The target, a bacterial YdhG-like domain-containing protein, had the sequence: MASDFDQAFAQLKNVFARRLGHLAVSEDTPSIYSVSCRTPSPFPQHKGHAMWFGSVKKGKAYVSFHLMPLYMNPPLMSAVPPGLKKRMQGKTCFNFKTAPEPELLEQLGQLVEAAKKDWTLKKFL

The starting design, a 65-residue minibinder, had the sequence: GLYAFLNASKEGREMLQVVTYLLAQGKTRDALEEARNYAKEVIIDSPEMKPAAEEALKYVERLLQ

Modelled complex:
């Protein structure tokens, strides 16, 4: 059980860590890996804080993968494949209890790259 | 209140960005659902924050009824 969560966390963390580009690592612990933009959010309600891009959290019940651009970009949300969609909670979170299959990791990587491209075009990145 | 709960931790402040964006877009139900999901996570994961998360959850569920 713990080794499954550790493996899932490590593999999901690598989805972001291999694709950082201009993203900054804002938290990096054994249970949380979080990435953000480097510049202040253009949205007034964010009060000048850098925008959160996504994270991986090893919780007690599951390991969660969060990708903030999904709720801002309907085409990106529509592109979520069925295998990932059935793991979704809300619009920003995918939950895993075991190491993801290689196909799911590849699909998450494709979503991250698409999300990075979208935010670069929007000048968030 | 709900904002105090979300603002109490780094992870909470990340979720506050989601909630406030959705509220600004007029997507109040979506914002409340994200806050509910986060509060449920905190109840499970953090004994320290559990009381605040339970209060936030009760508030959000009343609004979602």
């Amino acid at each position: 059980m713990a080794s499954d969560f550790d493996q899932a966390f490590a593999q999901l963390k690598n989805v972001f860590a291999r694709r950082l580009g201009h993203l900054a690592v804002s938290e990096d612990t054994p249970s949380i890996y979080s990435v953000s933009c480097r510049t202040p959010s253009p949205f007034p309600q964010h009060k000048g804080h850098a925008m959160w891009f996504g994270s991986v959290k090893k919780g007690k019940a599951y390991v969660s993968f969060h990708l903030m651009p999904l709720y801002m970009n309907p085409p990106l949300m529509s592109a979520v494949p069925p295998g990932l969609k059935k793991r979704m909670q809300g619009k920003t979170c995918f939950n895993f209890k075991t190491a993801p299959e290689p196909e799911l990791l590849e699909q998450l990587g494709q979503l991250v790259e698409a999300a990075k491209k979208d935010w670069t075009l929007k000048k968030f990145l | 209140g709900l904002y105090a709960f979300l603002n109490a931790s780094k992870e909470g402040r990340e979720m506050l960005q989601v909630v406030t964006y959705l509220l600004a877009q007029g997507k109040t139900r979506d914002a409340l659902e994200e806050a509910r999901n986060y509060a449920k996570e905190v109840i499970i994961d953090s004994p320290e924050m559990k009381p605040a998360a339970e209060e936030a959850l009760k508030y959000v569920e009343r609004l979602l009824q």

The site on the target spanned a strand surface bearing Ser34 and Lys57, a hydrophobic patch of Phe43, Trp52, Met68, Tyr71 and Met72, and loops around Lys60 and Lys91. The binder met it with its second and third helices. All structures and outcomes were computed, and none was tested experimentally. Each design was compared with its template, the best sequence up to that point.

The first design put arginine in place of binder Ala24, which grazed target Gln45, and serine in place of Asp45, which formed a salt bridge with target Lys57, lay against Gly59 and hydrogen-bonded to the Lys60 backbone. What followed for predicted binding was severe impairment. Arg24 rested on target Gln45, while Ser45 only brushed Lys60. Losing the aspartate's bonds was a plausible cause, although the substitutions were not separated.

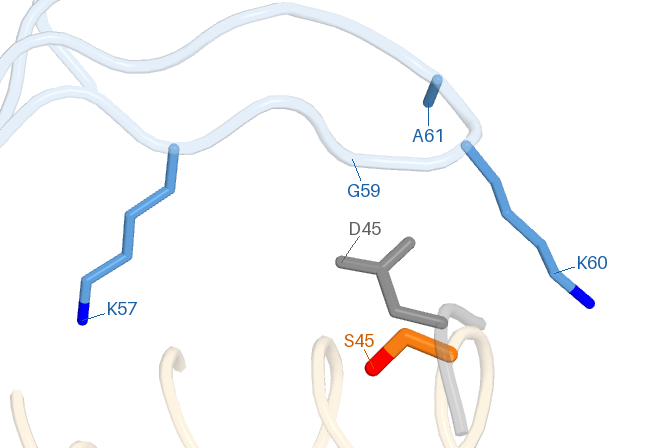
Serine in place of binder Asp45 near target Lys57, Gly59 and Lys60, with the old side chain gray, the new one orange and target residues blue. Only one of the repeated predictions is pictured each time, with dashes for its possible hydrogen bonds; only those that persist from model to model count as bonds in the text.

Binder Glu11 also formed a salt bridge with target Lys57. Carrying aspartate in its place, the binder was greatly impaired in modelled binding. Asp11 kept the bridge but lay near the like charge of target Glu27, and binder Asp45 lost its own bridge to Lys57. The shorter acid may have both incurred repulsion and disturbed neighbouring pairings.

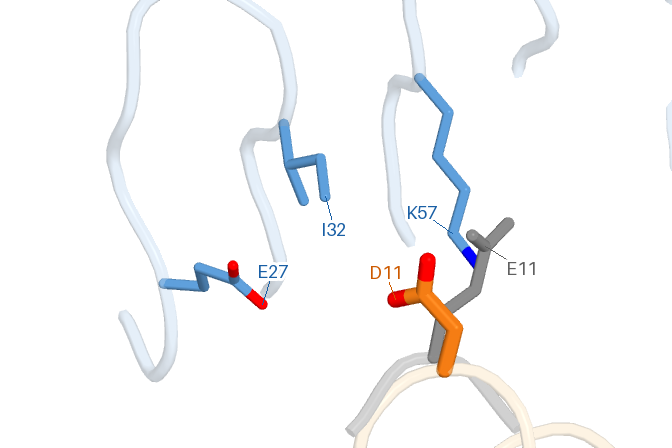
Aspartate in place of binder Glu11, with target Glu27, Ile32 and Lys57.

Glutamine in place of binder Glu14 was combined with asparagine in place of Gln17. Glu14 hydrogen-bonded to target Ser34 and leaned on Trp52, while Gln17 touched His46 and Met51 and made backbone hydrogen bonds involving His46, Ala50 and Trp52. The pair pushed predicted binding sharply downward. Gln14 retained only target Trp52, and Asn17 only a contact with His46, suggesting that the shorter amide could not reproduce the glutamine's network.

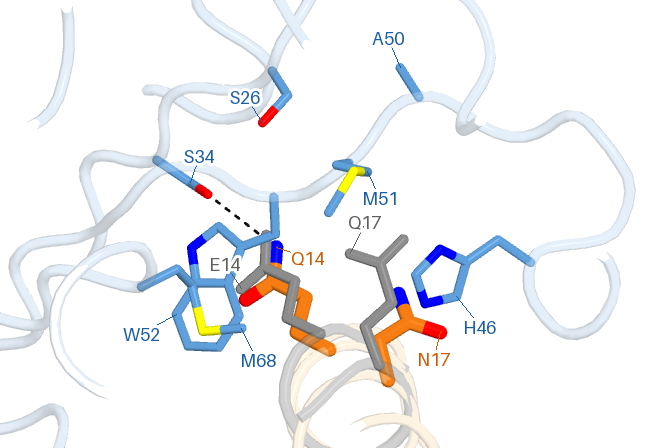
Glutamine in place of binder Glu14 and asparagine in place of Gln17, with target Ser34, His46, Ala50 and Trp52.

Another design had glutamate in place of binder Asp45, a partner of target Lys57, and serine in place of Pro47, which skimmed Lys60. Its modelled interaction lost strength against the template. Glu45 still bonded to the target's Lys60 backbone but no longer paired with Lys57, and Ser47 made no lasting contact. Charge alone seemed insufficient at position 45, though removing the proline may have contributed.

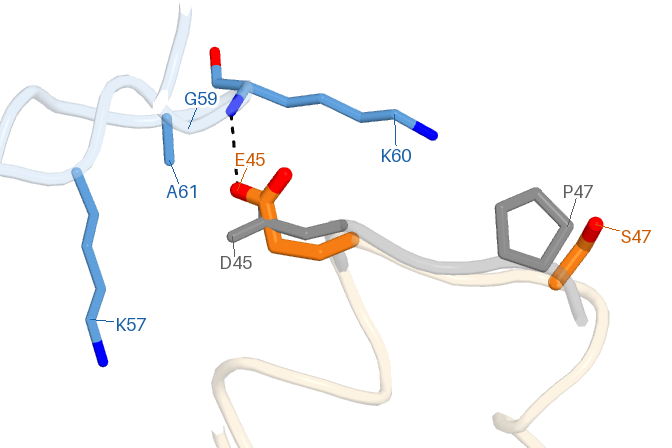
Glutamate in place of binder Asp45 and serine in place of Pro47, with target Lys57, Gly59 and Lys60.

Binder Tyr21 lay against target Phe43 and Met72. With phenylalanine in its place, the complex was predicted to form less readily. The ring kept both partners, so the contacts did not explain the cost of removing the hydroxyl.

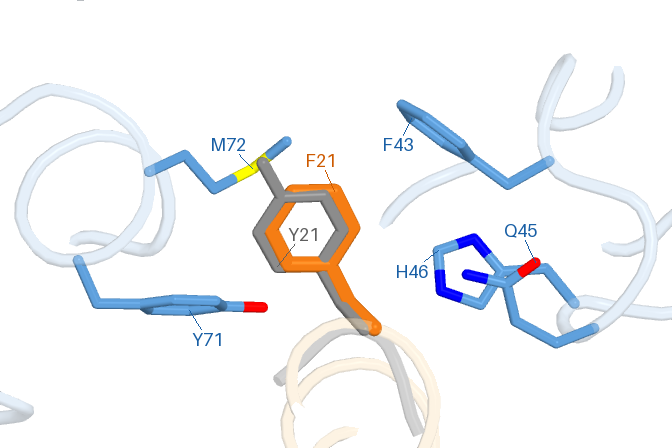
Phenylalanine in place of binder Tyr21, with target Phe43, Tyr71 and Met72.

Tryptophan in place of the same tyrosine was paired with methionine in place of binder Val18, which sat against target Trp52, Met68 and Tyr71. Predicted affinity stayed about the same, and the template was retained. Met18 traded target Trp52 for Thr92, while Trp21 added Tyr71. The patch appeared able to accept larger side chains, although opposing effects could have cancelled.

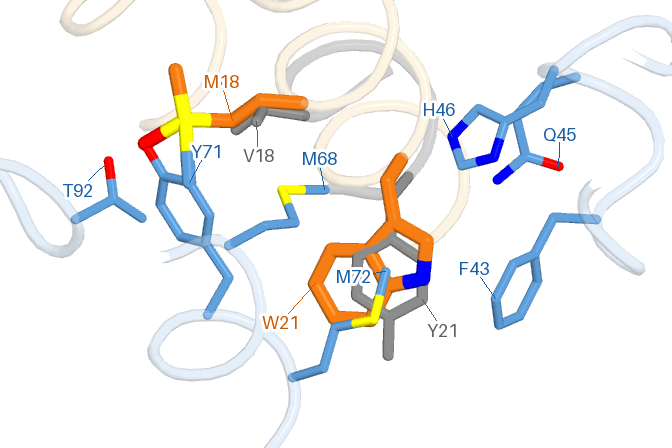
Methionine in place of binder Val18 and tryptophan in place of Tyr21, with target Phe43, Met68, Tyr71, Met72 and Thr92.

The binder was next changed by tryptophan alone in place of Asp45, the acid linking target Lys57 with the Lys60 backbone. A large impairment of binding was predicted. Trp45 merely rested on target Lys60, and its bulk apparently could not replace the carboxylate's salt bridge and hydrogen bond.

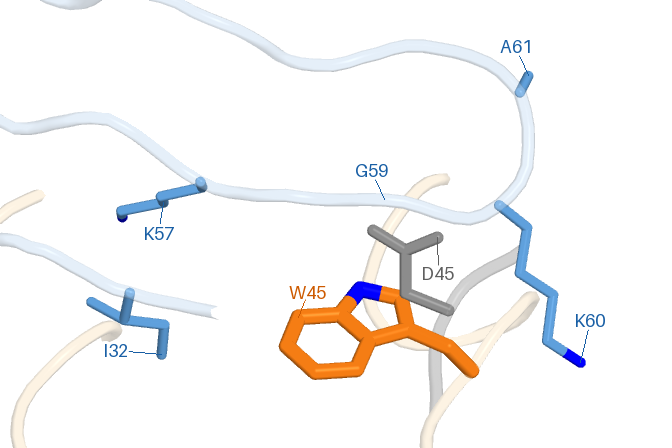
Tryptophan in place of binder Asp45, with target Lys57, Gly59 and Lys60.

Carrying histidine in place of Tyr21, the ring beside target Phe43 and Met72, the binder was essentially unchanged in predicted binding and was not taken forward. His21 kept those partners, reached target His46 and Tyr71, and hydrogen-bonded to Gln45, while binder Val18 lost Met68. Since tyrosine, histidine and tryptophan all bear a polar group that phenylalanine lacks, some ring polarity may have suited this position.

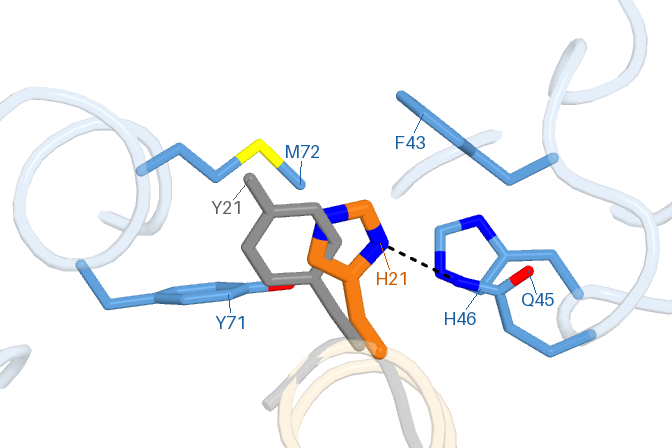
Histidine in place of binder Tyr21, with target Phe43, Gln45, His46, Tyr71 and Met72.

Aspartate in place of binder Glu14 shortened the side chain that touched target Ser34 and Trp52. It moved computed binding in neither direction appreciably. Asp14 stayed on target Trp52 but lost the Ser34 hydrogen bond and approached the like charge of Glu27, so that bond seemed dispensable.

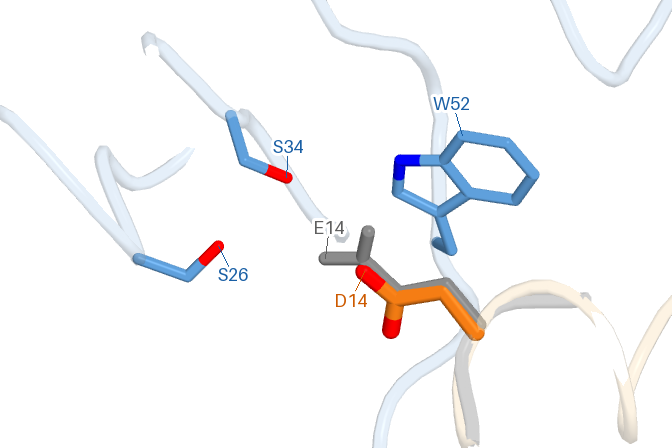
Aspartate in place of binder Glu14, with target Ser26, Ser34 and Trp52.

Glutamine in place of Glu14 was then tried alone, removing the binder's charge at the same contacts. The modelled interaction roughly kept the strength of the template, which remained in use. Gln14 preserved both target Ser34 and Trp52. The charge thus appeared unnecessary, and the earlier paired loss pointed toward Asn17.

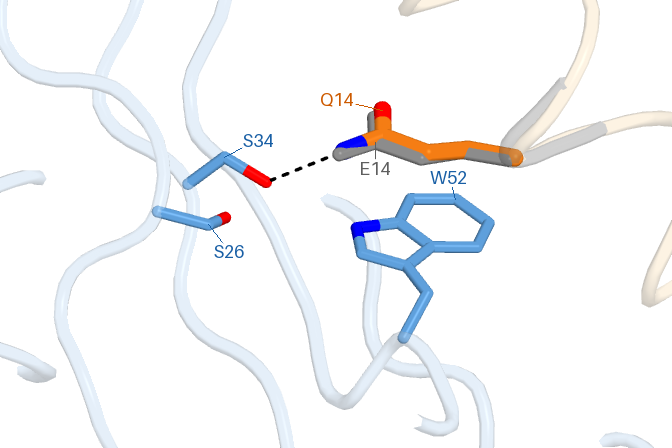
Glutamine in place of binder Glu14, with target Ser26, Ser34 and Trp52.

Leucine in place of binder Val18, which touched target Trp52, Met68 and Tyr71, came with arginine in place of Lys27, a loop residue without a steady target contact. The complex was predicted to form more readily, and this design became the template. Leu18 lay on target Met68 and Tyr71, while Arg27 hydrogen-bonded to the Tyr71 backbone despite the nearby positive charge of Lys91. Either a better hydrophobic fit or the added bond could have been responsible.

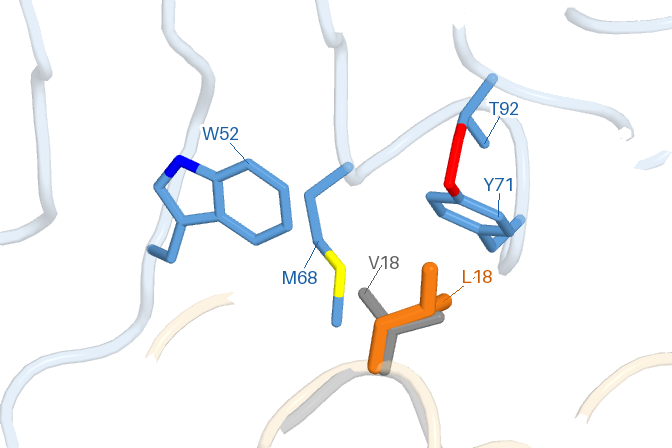
Leucine in place of binder Val18, with target Trp52, Met68, Tyr71 and Thr92.

Arginine in place of binder Glu11 reversed the charge of a salt-bridge partner of target Lys57. Predicted affinity went up, and the substitution was carried forward. Arg11 still lay along target Lys57 and hydrogen-bonded to Ser55, while binder Met15 gained His66. These additions probably outweighed the repulsion between like charges.

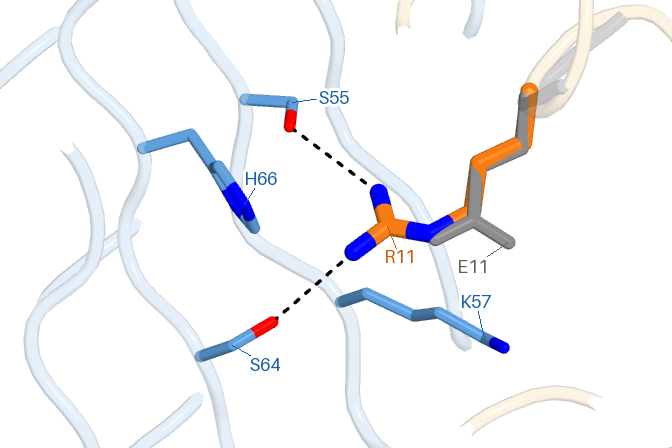
Arginine in place of binder Glu11, with target Ser55, Lys57 and His66.

The binder was then changed by tyrosine in place of Leu18, by now touching target Met68, Tyr71 and Thr92, and glutamine in place of Asp45, still paired with Lys57. The computed consequence was a steep loss of binding. Tyr18 lost target Thr92, and Gln45 bonded to the target backbone from Lys60 to Tyr62 but formed no salt bridge. Binder Arg11 and Arg27 also lost their hydrogen bonds. Either the missing charge or the bulkier ring might have unsettled the fit.

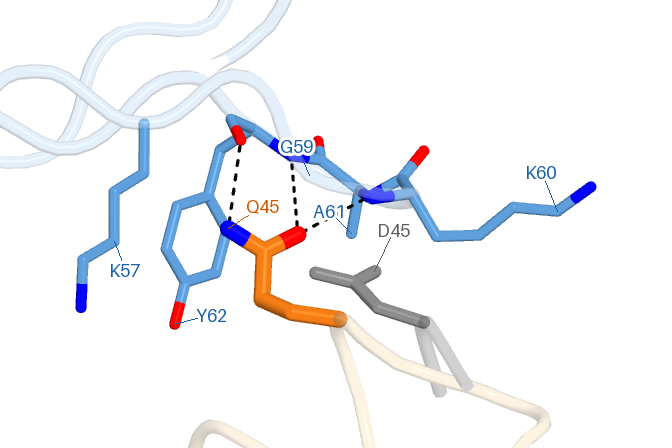
Glutamine in place of binder Asp45, with target Lys57, Lys60, Ala61 and Tyr62.

Binder Leu22 rested on target Tyr71. Carrying alanine in its place, the binder was improved in predicted binding and became the template. Ala22 still touched target Tyr71, which gained a contact with binder Tyr21 and a hydrogen bond with Asp30, while losing its bond with Arg27. The smaller side chain may have let its neighbours settle around the target's ring.

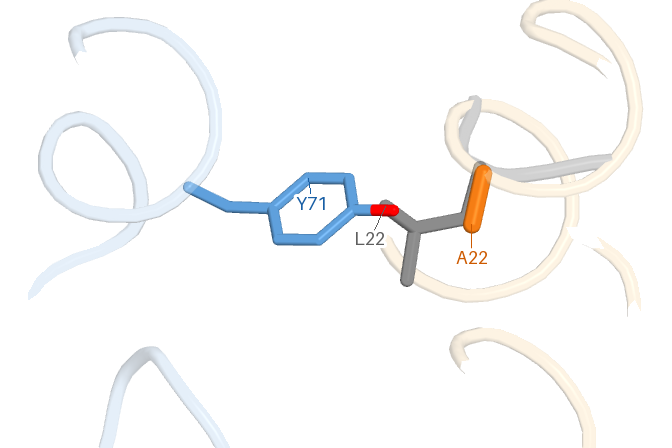
Alanine in place of binder Leu22, with target Tyr71.

Glutamine in place of binder Arg11, which engaged target Ser55 and Lys57, was combined with asparagine in place of Gln17, which held the stretch from His46 to Trp52. Together they drove modelled binding far downward. Gln11 touched target Ile32 and Lys57 but not Ser55. Asn17 bonded to target His46 and Trp52 but missed Ala50 and Met51, and binder Met15 lost Trp52 and His66. Reduced reach at either position could have accounted for the decline.

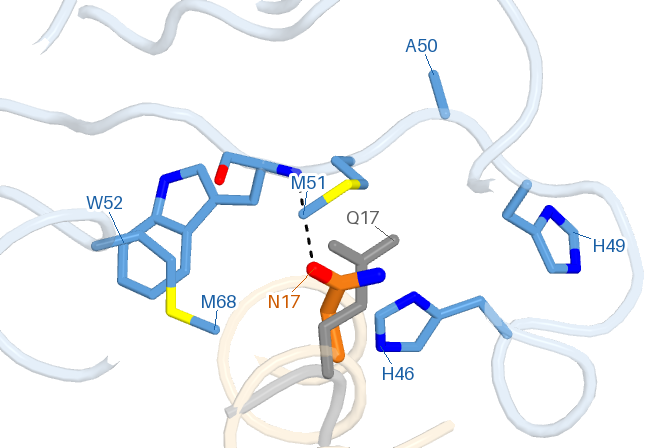
Asparagine in place of binder Gln17, with target His46, Ala50, Met51 and Trp52.

A further design had tryptophan in place of binder Tyr21, then against target Phe43, Tyr71 and Met72, and leucine in place of Arg27, near Lys91. Its predicted interaction lost much strength against the template. Trp21 missed target Phe43, Leu27 found no steady partner, and binder Asp30 lost its bond to Tyr71. Tryptophan had been tolerated in another background, so the loop substitution or the altered surroundings may have mattered.

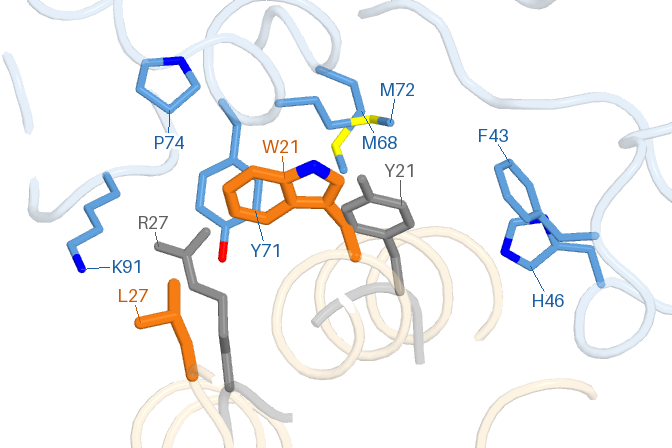
Tryptophan in place of binder Tyr21 and leucine in place of Arg27, with target Phe43, Tyr71, Met72 and Lys91.

Binder Glu41, initially bonded to target Tyr62, formed a salt bridge with Lys57 in this template. With tyrosine in its place, the modelled complex formed far less readily. Tyr41 only grazed target Gly59 and Tyr62, and binder Arg11 lost Ser55. The acid had probably helped to offset the adjacent positive charges of the arginine and lysine.

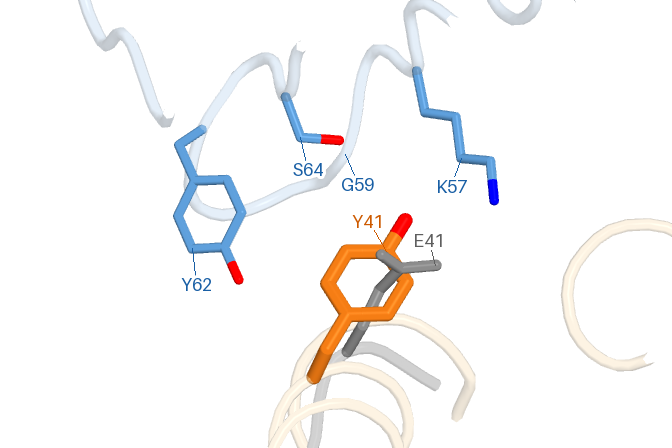
Tyrosine in place of binder Glu41, with target Lys57, Gly59 and Tyr62.

Tyrosine in place of binder Glu14, beside target Ser34 and Trp52, was paired with tryptophan in place of Asp30, which bonded to Tyr71 and Lys91. Predicted affinity went down drastically. The binder could not be placed with confidence, so no new contacts could be assigned, and crowding by either ring remained a conjecture.

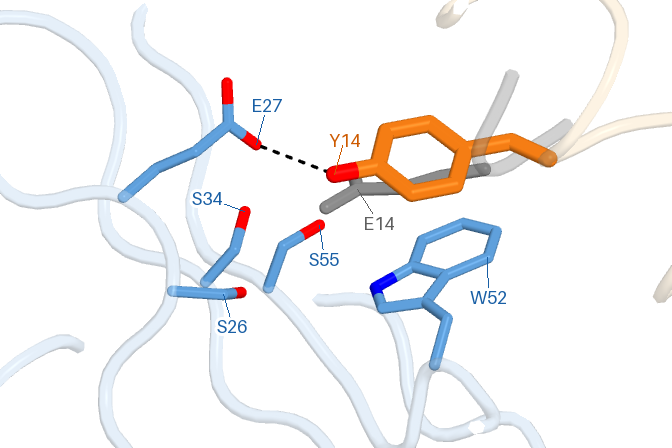
Tyrosine in place of binder Glu14, with target Glu27, Ser34 and Trp52.

The binder was also changed by methionine in place of Lys10, which lay across target Ser26 and Glu27. Marked impairment followed in the prediction. Met10 kept only target Glu27, and binder Arg11, Met15 and Asp30 lost their links to Ser55, His66 and Tyr71, respectively. The lysine's charge may have suited the nearby acid, although no salt bridge had been seen.

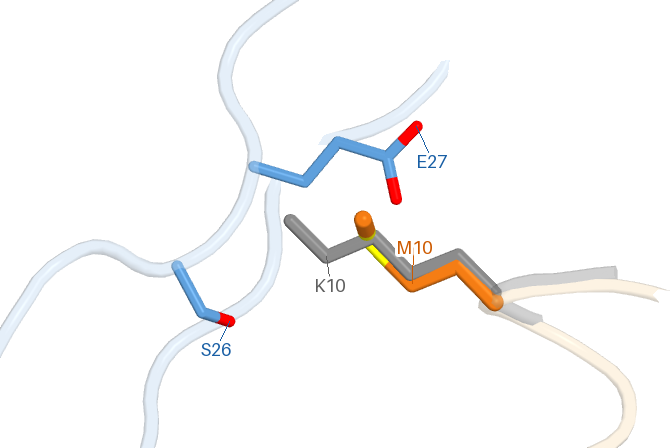
Methionine in place of binder Lys10, with target Ser26 and Glu27.

The best design overall carried Arg11, Leu18, Ala22 and Arg27, had a confidently modelled interface, and was predicted to bind far better than the start. Its sequence was: GLYAFLNASKRGREMLQLVTYALAQGRTRDALEEARNYAKEVIIDSPEMKPAAEEALKYVERLLQ

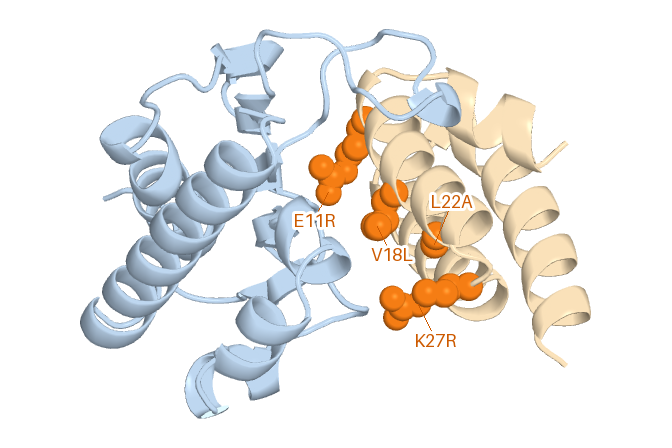
The final complex, with the target pale blue, the binder pale orange and the side chains that differ from the start as orange spheres.

Taken together, the predictions favored a binder that met target Lys57 with Glu41 and Asp45, reached Ser55 with Arg11, and laid Lys10 across Ser26 and Glu27. Gln17 appeared to suit the target backbone around Trp52, although it was never substituted alone. At the hydrophobic patch, they favored leucine at binder position 18 together with Arg27, a ring with a polar group at 21, and a small residue at 22, with Asp30 bonding to target Tyr71 and Lys91. Binder position 14 tolerated either acid or glutamine. The predictions disfavored aspartate at 11, methionine at 10, phenylalanine at 21, and aromatic side chains in place of the acids facing target Lys57.